# Mutating a minibinder against a DUF1883 domain-containing protein

The target was a DUF1883 domain-containing protein.

Target sequence: MAHSFSYTHYDLDMQRAGTVIEITLSAIANVRLMSHGNFDLFKNARQHKFLGGVAKQSPVRLKIPDNGHWHVVVDMEGHPGKAESSIKAVPAAPQKPVQRFSAAS

Starting binder sequence: MDLHKLYWEIMLSLAEAVNAAPKDPFPPFFEFEFSGDMKKNFKSLRRVFLIAMELFSGSKKAQKILKKGIKTIDKILKELQ

A model of the two together, with the target as the first chain:
Amino acid sequence: MAHSFSYTHYDLDMQRAGTVIEITLSAIANVRLMSHGNFDLFKNARQHKFLGGVAKQSPVRLKIPDNGHWHVVVDMEGHPGKAESSIKAVPAAPQKPVQRFSAAS
Amino acid sequence: MDLHKLYWEIMLSLAEAVNAAPKDPFPPFFEFEFSGDMKKNFKSLRRVFLIAMELFSGSKKAQKILKKGIKTIDKILKELQ
């Protein structure tokens, strides 16, 4: 099975949950964040899941949702034109501990 | 009809709805299911639009955009039957 449209692929390798990925785009493009298993399905034109959507502004910042091997795909769903892109991992700013508030019973 | 073009245009309208909502440096990620079956893809996109309507219930502009997108999706799905 062949993929129906062209795309740019970024292999992010192993990433920690909460890592910020920043994508710079030259044009409106679809940005898809996929786990490794979903990227494998995607490239074989199988049913898969992705996070993200069409980005109308640049840069786009995405958070890695879970520890694992992640991929980013940039495409225009087969539309003519070209979205040049670049990507980097953005070091997280020092974060305050996430507090869980127990509801008073 | 060009189903990939229609899908792209509806995805653009979702991005407009997100931009109409209060600004967030990390806008909500939507989970999409996608395949070679465009009928399934539009059904999944419809579910995402419903989720977005709930998330952005406080924005009349986003609601208008999302409702129009759902009507467009429903028209497409009727034609694909």

All structures and binding effects here were computed, not measured, and may be mistaken.

Step 1. F34A, in the binder's strand, gave a predicted gain over the starting design. Phe34 had rested against target Phe5, His48 and Glu77. Alanine gave up that packing but kept the backbone hydrogen bonds to His48, while binder His4 gained contact with Phe5 and Glu77. The large ring may have crowded a site where the backbone did the useful work. This variant became the running best.

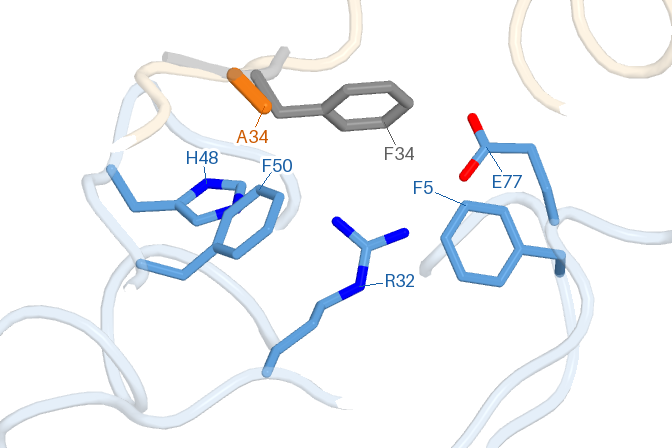
F34A beside target Phe5, His48 and Glu77, with the old side chain gray, the new one orange and target residues blue. Throughout, dashed lines are the polar contacts of just the one model drawn; a bond that most other predictions lack is treated as absent in the text.

Step 2. With F32V/S44L, predicted affinity fell. In the binder's strand, Phe32 had covered target Phe50, Gly52 and Gly53; valine kept the backbone pairing and packing with Phe50 but no longer reached the glycines. In the second helix, Leu44 lost serine's marginal touch on target Ala103. Lost aromatic coverage seemed the likelier cause, although the pair left that open. Neither mutation was kept.

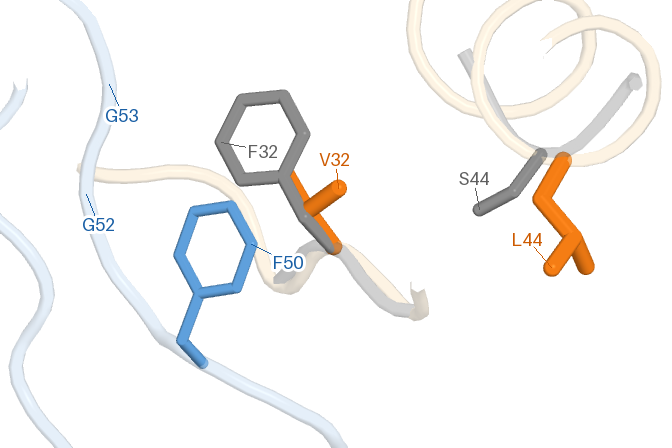
F32V/S44L, shown with target Phe50, Gly52 and Gly53.

Step 3. E31P was predicted to be tolerated, with no clear change. The binder's strand residue Glu31 had lain against target Lys49, Leu51 and Ser102 and shared a backbone hydrogen bond with Phe101. Proline only grazed target Phe50 and Leu51, and binder His4 lost its contacts with target Phe5 and Glu77. Those interactions apparently added little overall. The running best stayed as it was.

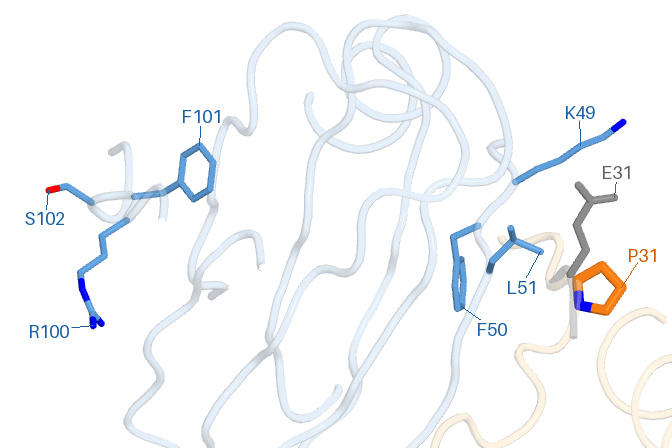
E31P among target Lys49, Phe50, Leu51, Phe101 and Ser102.

Step 4. F30R/E31F, where the binder's loop enters its strand, was predicted to weaken binding. Arg30 lacked the backbone hydrogen bond from Phe30 to target Gly52, and Phe31 merely brushed target Phe50 in place of glutamate's broader contacts. Binder His4 and Trp8 also lost some packing. The two mutations may have disturbed how this segment sat, but their effects could not be separated, and both were dropped.

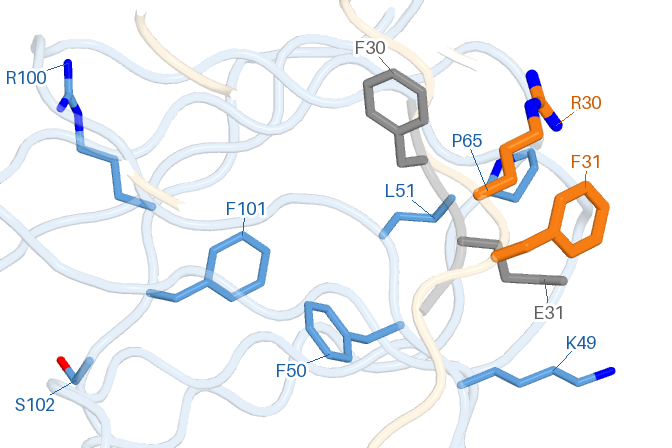
F30R/E31F near target Lys49, Phe50, Leu51 and Phe101.

Step 5. E31V left predicted affinity about level. Valine, a branched residue that generally suits strands, retained contact with target Lys49 alone. The backbone bond between binder Phe30 and target Gly52 disappeared here too, suggesting that its loss was not enough to explain step 4. The running best retained Glu31.

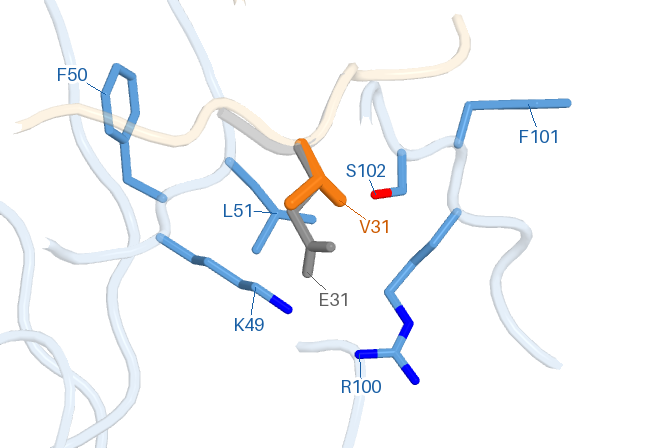
E31V alongside target Lys49, Leu51, Phe101 and Ser102.

Step 6. M11R/A34Y produced a predicted loss. In the binder's first helix, Arg11 traded methionine's packing against target Gly53 and Val54 for a hydrogen bond to Asn30, contact with Phe50 and a salt bridge to Glu77. Binder Tyr34 added packing against target His48, but binder His4 lost its hold on target Phe5 and Glu77. Restoring a ring at position 34 may have undone step 1, though arginine could also have been costly. Despite its new contacts, the pair was set aside.

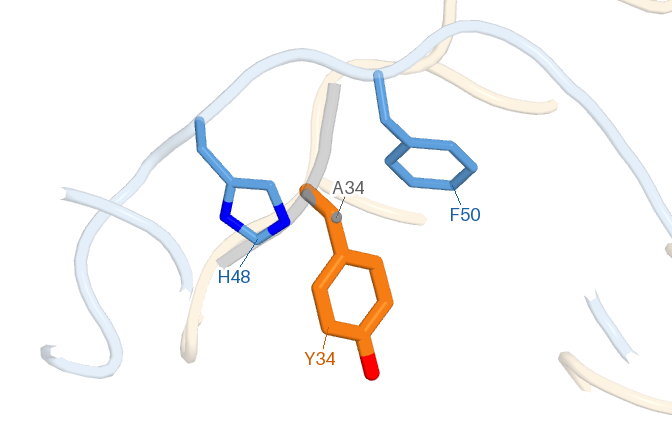
A34Y next to target His48 and Phe50.

Step 7. F26S/F29Q, in the binder loop before the strand, brought a large predicted gain. Phe26 had leaned on target Lys63, whereas serine made no lasting contact. Phe29 had touched target Leu51, Leu62 and Val98; glutamine lay against Lys63 and hydrogen-bonded to its backbone. An amide able to satisfy a backbone polar group plausibly suited this edge better than two bulky rings, but neither mutation was tested alone. Both joined F34A in the running best.

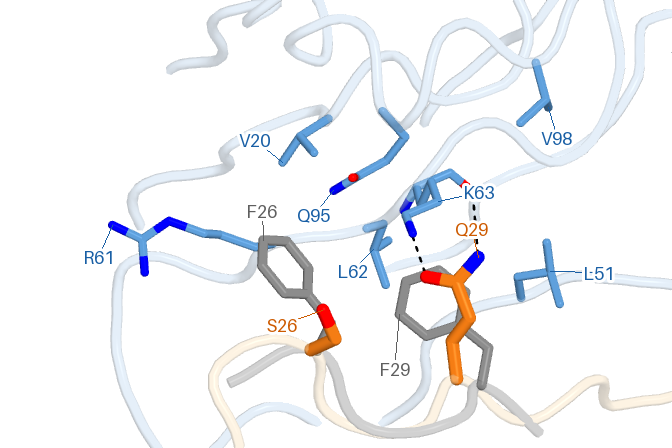
F26S/F29Q with target Leu51, Leu62, Lys63 and Val98.

Step 8. Predicted affinity rose with M11Q in the binder's first helix. Glutamine preserved methionine's contact with target Val54, let go of Gly53 and formed a hydrogen bond to Glu77. Meanwhile, binder His4 parted from Glu77, and binder Trp8 from target Ile28. A neutral polar side chain of about methionine's length seemed to fit this boundary between nonpolar and acidic surface. M11Q was carried forward.

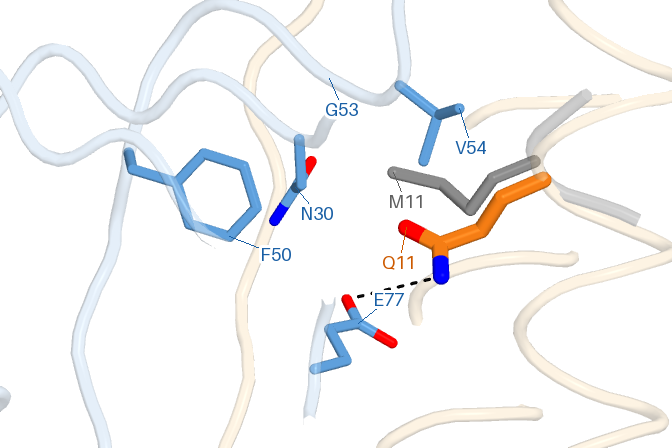
M11Q amid target Gly53, Val54 and Glu77.

Step 9. F32Y was predicted to be damaging. Tyrosine kept the binder strand's backbone bond to target Phe50 and covered Phe50, Gly52 and Gly53 as phenylalanine had, so the contacts did not explain the loss. One possibility was that the added hydroxyl was shielded from water without finding a partner. Phe32 stayed.

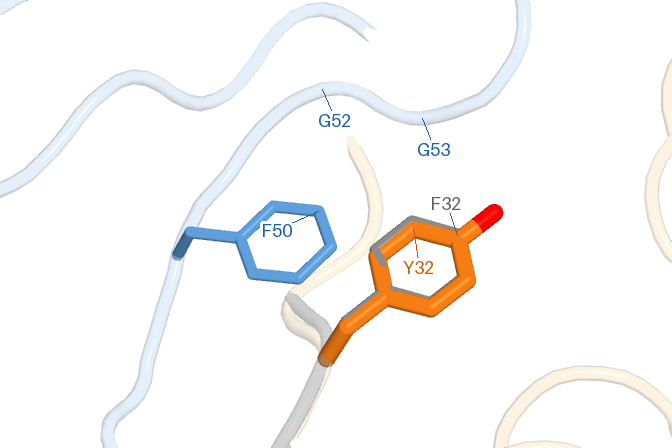
F32Y against target Phe50, Gly52 and Gly53.

Step 10. Y7H made little difference to predicted binding. Tyr7, in the binder's first helix, had rested on target Glu77, which the smaller histidine scarcely reached. That packing therefore appeared to be dispensable, and the running best was unchanged.

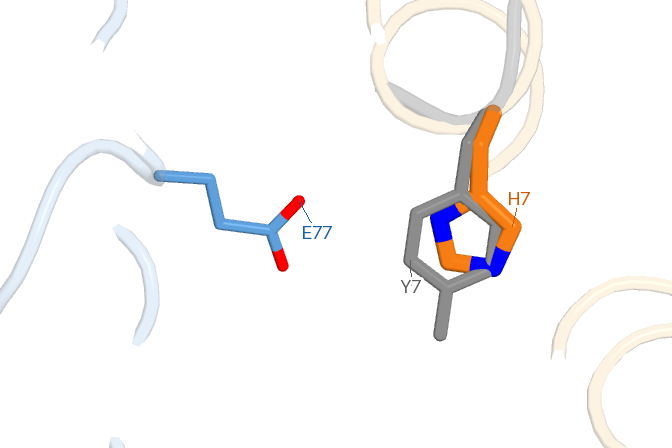
Y7H beside target Glu77.

Step 11. A predicted loss followed S35K, in the loop just after the binder's strand. Lysine touched target Gln47 as serine had, but neighboring binder Ala34 lost one of its hydrogen bonds to target His48. The longer side chain may have shifted the end of the strand, showing how a mutation can keep its own contact while costing a neighbor's. Ser35 was retained.

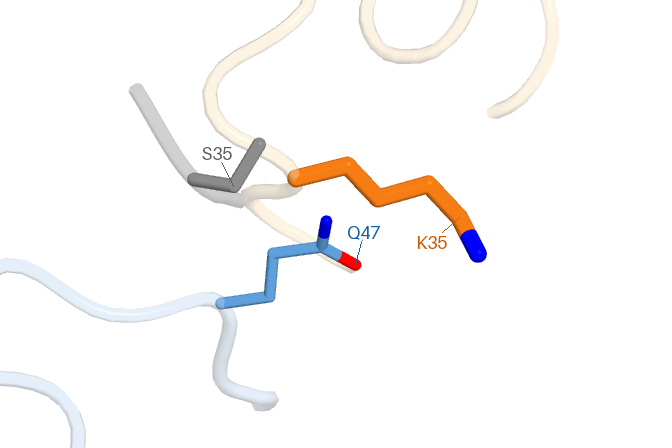
S35K next to target Gln47.

Step 12. N19L was predicted to be roughly neutral. Asn19, in the binder's first helix, had only skimmed target Lys56 and Gln57, while leucine settled against Gln57. A nonpolar side chain probably had little to gain from that polar loop residue, and the mutation was not adopted.

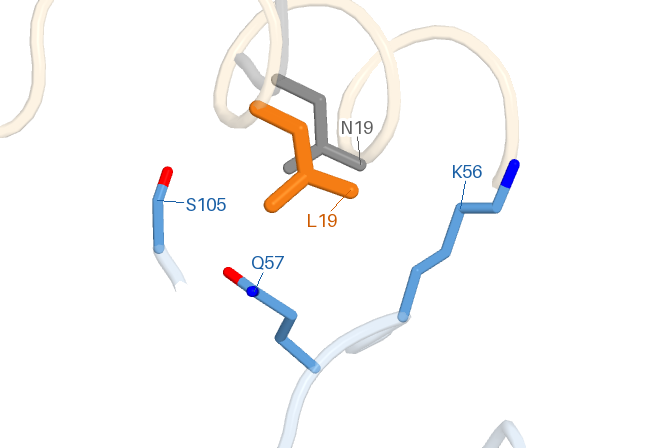
N19L near target Lys56 and Gln57.

Step 13. With H4L, predicted affinity held about steady. His4, near the start of the binder's first helix, by now lay against target Met1; leucine exchanged this for a faint contact with target His79. The position seemed peripheral, consistent with its shifting partners in earlier steps. The running best kept histidine.

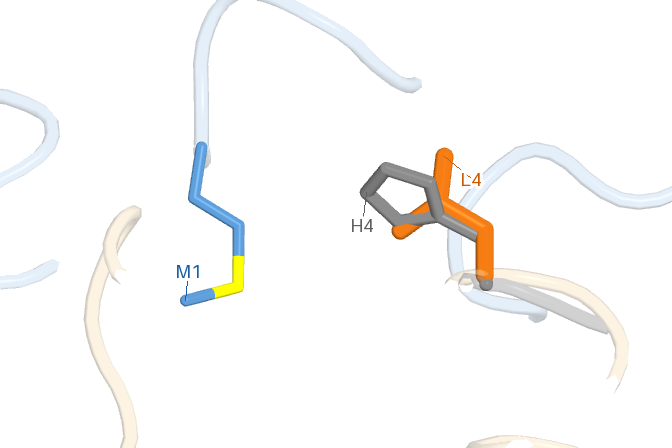
H4L shown with target Met1.

Step 14. E31G/K40L yielded neither a clear predicted gain nor a loss. Glycine removed the binder strand's side-chain packing against target Lys49 and Leu51, while Leu40, in the second helix, made firmer contact with target Gln47 than lysine had. The effects could have canceled, but the proline and valine variants had already suggested that position 31 needed little from its side chain. The pair was not carried forward.

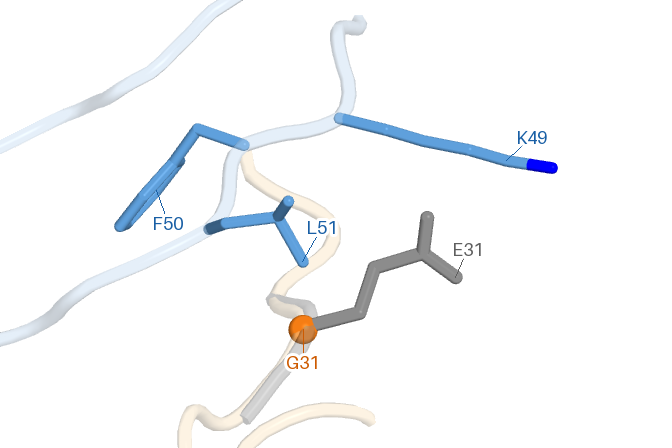
E31G beside target Lys49, Phe50 and Leu51.

Step 15. Predicted affinity fell sharply with F32T. Like valine in step 2, threonine maintained the binder's backbone bond and packing with target Phe50 but left Gly52 and Gly53 uncovered. Glycines expose a flat stretch of backbone on which a ring can lie, and a short, polar side chain was probably a poor substitute. This single mutation pointed to the ring itself, and Phe32 remained in the running best.

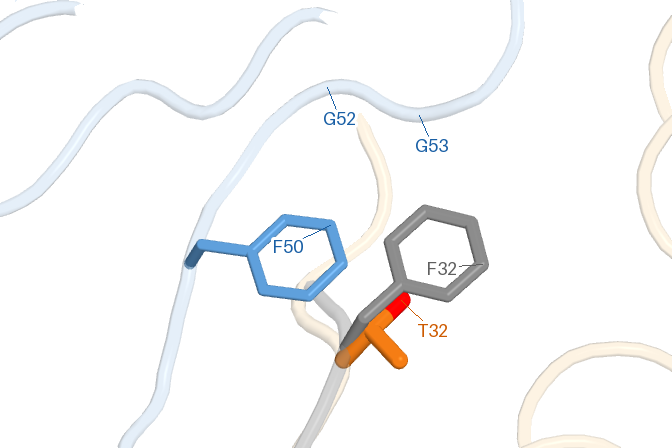
F32T with target Phe50, Gly52 and Gly53.

Step 16. H4V/G36F was predicted to weaken binding greatly. Binder Val4 lost histidine's contact with target Met1 and hardly reached Glu77 and His79. Phe36, in the loop after the binder's strand, added packing against target Met1 and Ala45. Because leucine had been tolerated at position 4, suspicion fell on replacing glycine, which can adopt backbone shapes that other residues resist. The contacts did not settle the cause, and both mutations were discarded.

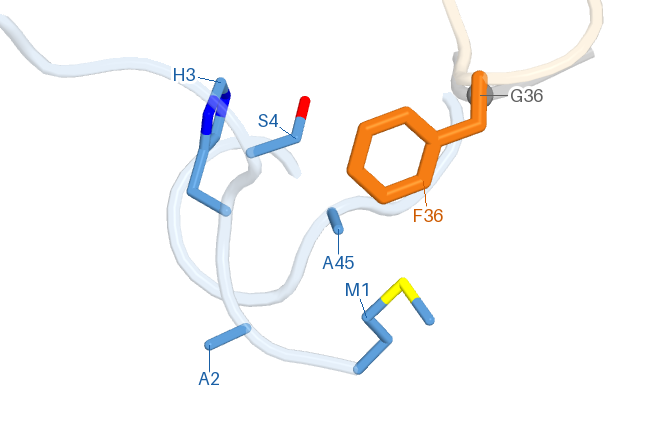
G36F near target Met1 and Ala45.

Step 17. Y7K was predicted to be tolerated but offered no advantage. Lysine replaced tyrosine's packing against target Glu77 with a salt bridge, while binder Gln11, one helical turn away, lost its hydrogen bond to the same residue. The two side chains may have competed for one carboxylate, making the new interaction an even trade. Tyr7 was kept.

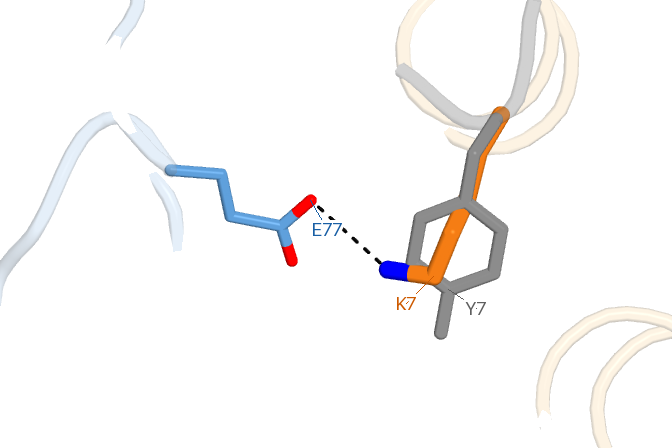
Y7K alongside target Glu77.

Step 18. S35L/K40L led to a predicted loss. In the binder's loop, Leu35 kept contact with target Gln47 and added a backbone hydrogen bond to it, while Leu40 had no stable partner. Binder Ala34 gained packing against target His48 but lost a hydrogen bond to it, and binder Tyr7 left target Glu77. The echo of step 11 suggested that bulk at position 35 unsettled the strand's end, although K40L could have contributed. The pair was rejected.

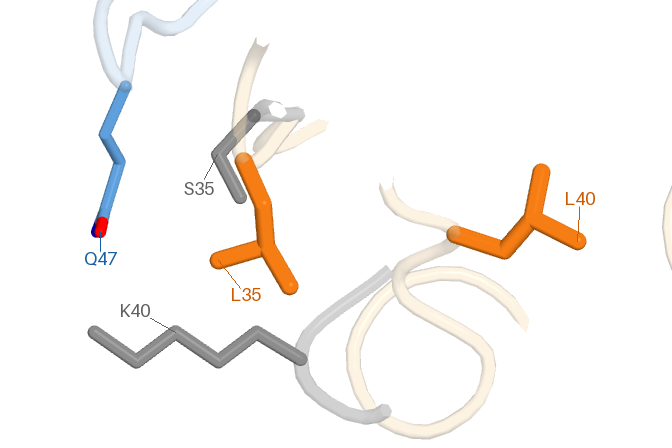
S35L/K40L around target Gln47.

The best design overall carried F26S/F29Q, F34A and M11Q. It showed a large predicted gain over the start, and its interface was modeled with confidence.

Final binder sequence: MDLHKLYWEIQLSLAEAVNAAPKDPSPPQFEFEASGDMKKNFKSLRRVFLIAMELFSGSKKAQKILKKGIKTIDKILKELQ

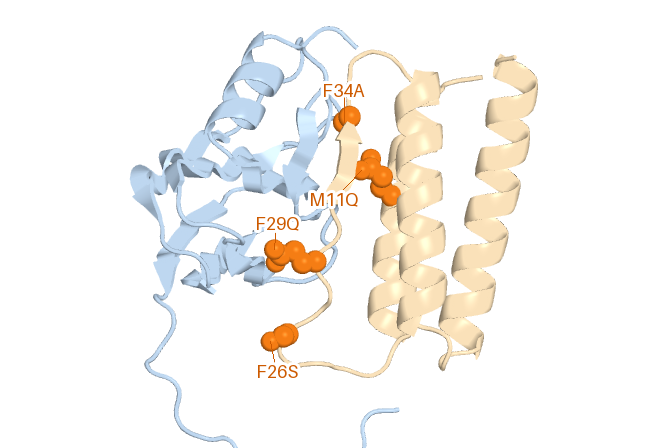
The whole final complex, with the target pale blue, the binder pale orange and the side chains that differ from the start as orange spheres.

The predictions favored a binder that paired its backbone with the target's, through binder positions 30, 32 and 34 opposite target Gly52, Phe50 and His48. The clearest side-chain requirement was phenylalanine at binder position 32, lying over target Phe50, Gly52 and Gly53. At the strand's end, the models preferred small residues: alanine at 34, serine at 35 and, less certainly, glycine at 36.

On either side of the strand, neutral polar groups were favored. Binder Gln11 linked target Val54 and Glu77, and the Ser26 and Gln29 combination placed an amide at the backbone of target Lys63. Binder Trp8 made broad contact around target Val54, Met76 and His79, with binder Leu12 and Ala15 nearby, but none of these three was mutated. Binder positions 4, 7, 19 and 31 accepted their single substitutions without predicted benefit.

The predictions argued against shrinking the ring at binder position 32 or adding a hydroxyl to it, keeping phenylalanines at both 26 and 29, and placing bulky side chains at 34 through 36, even when those side chains made additional contacts with the target.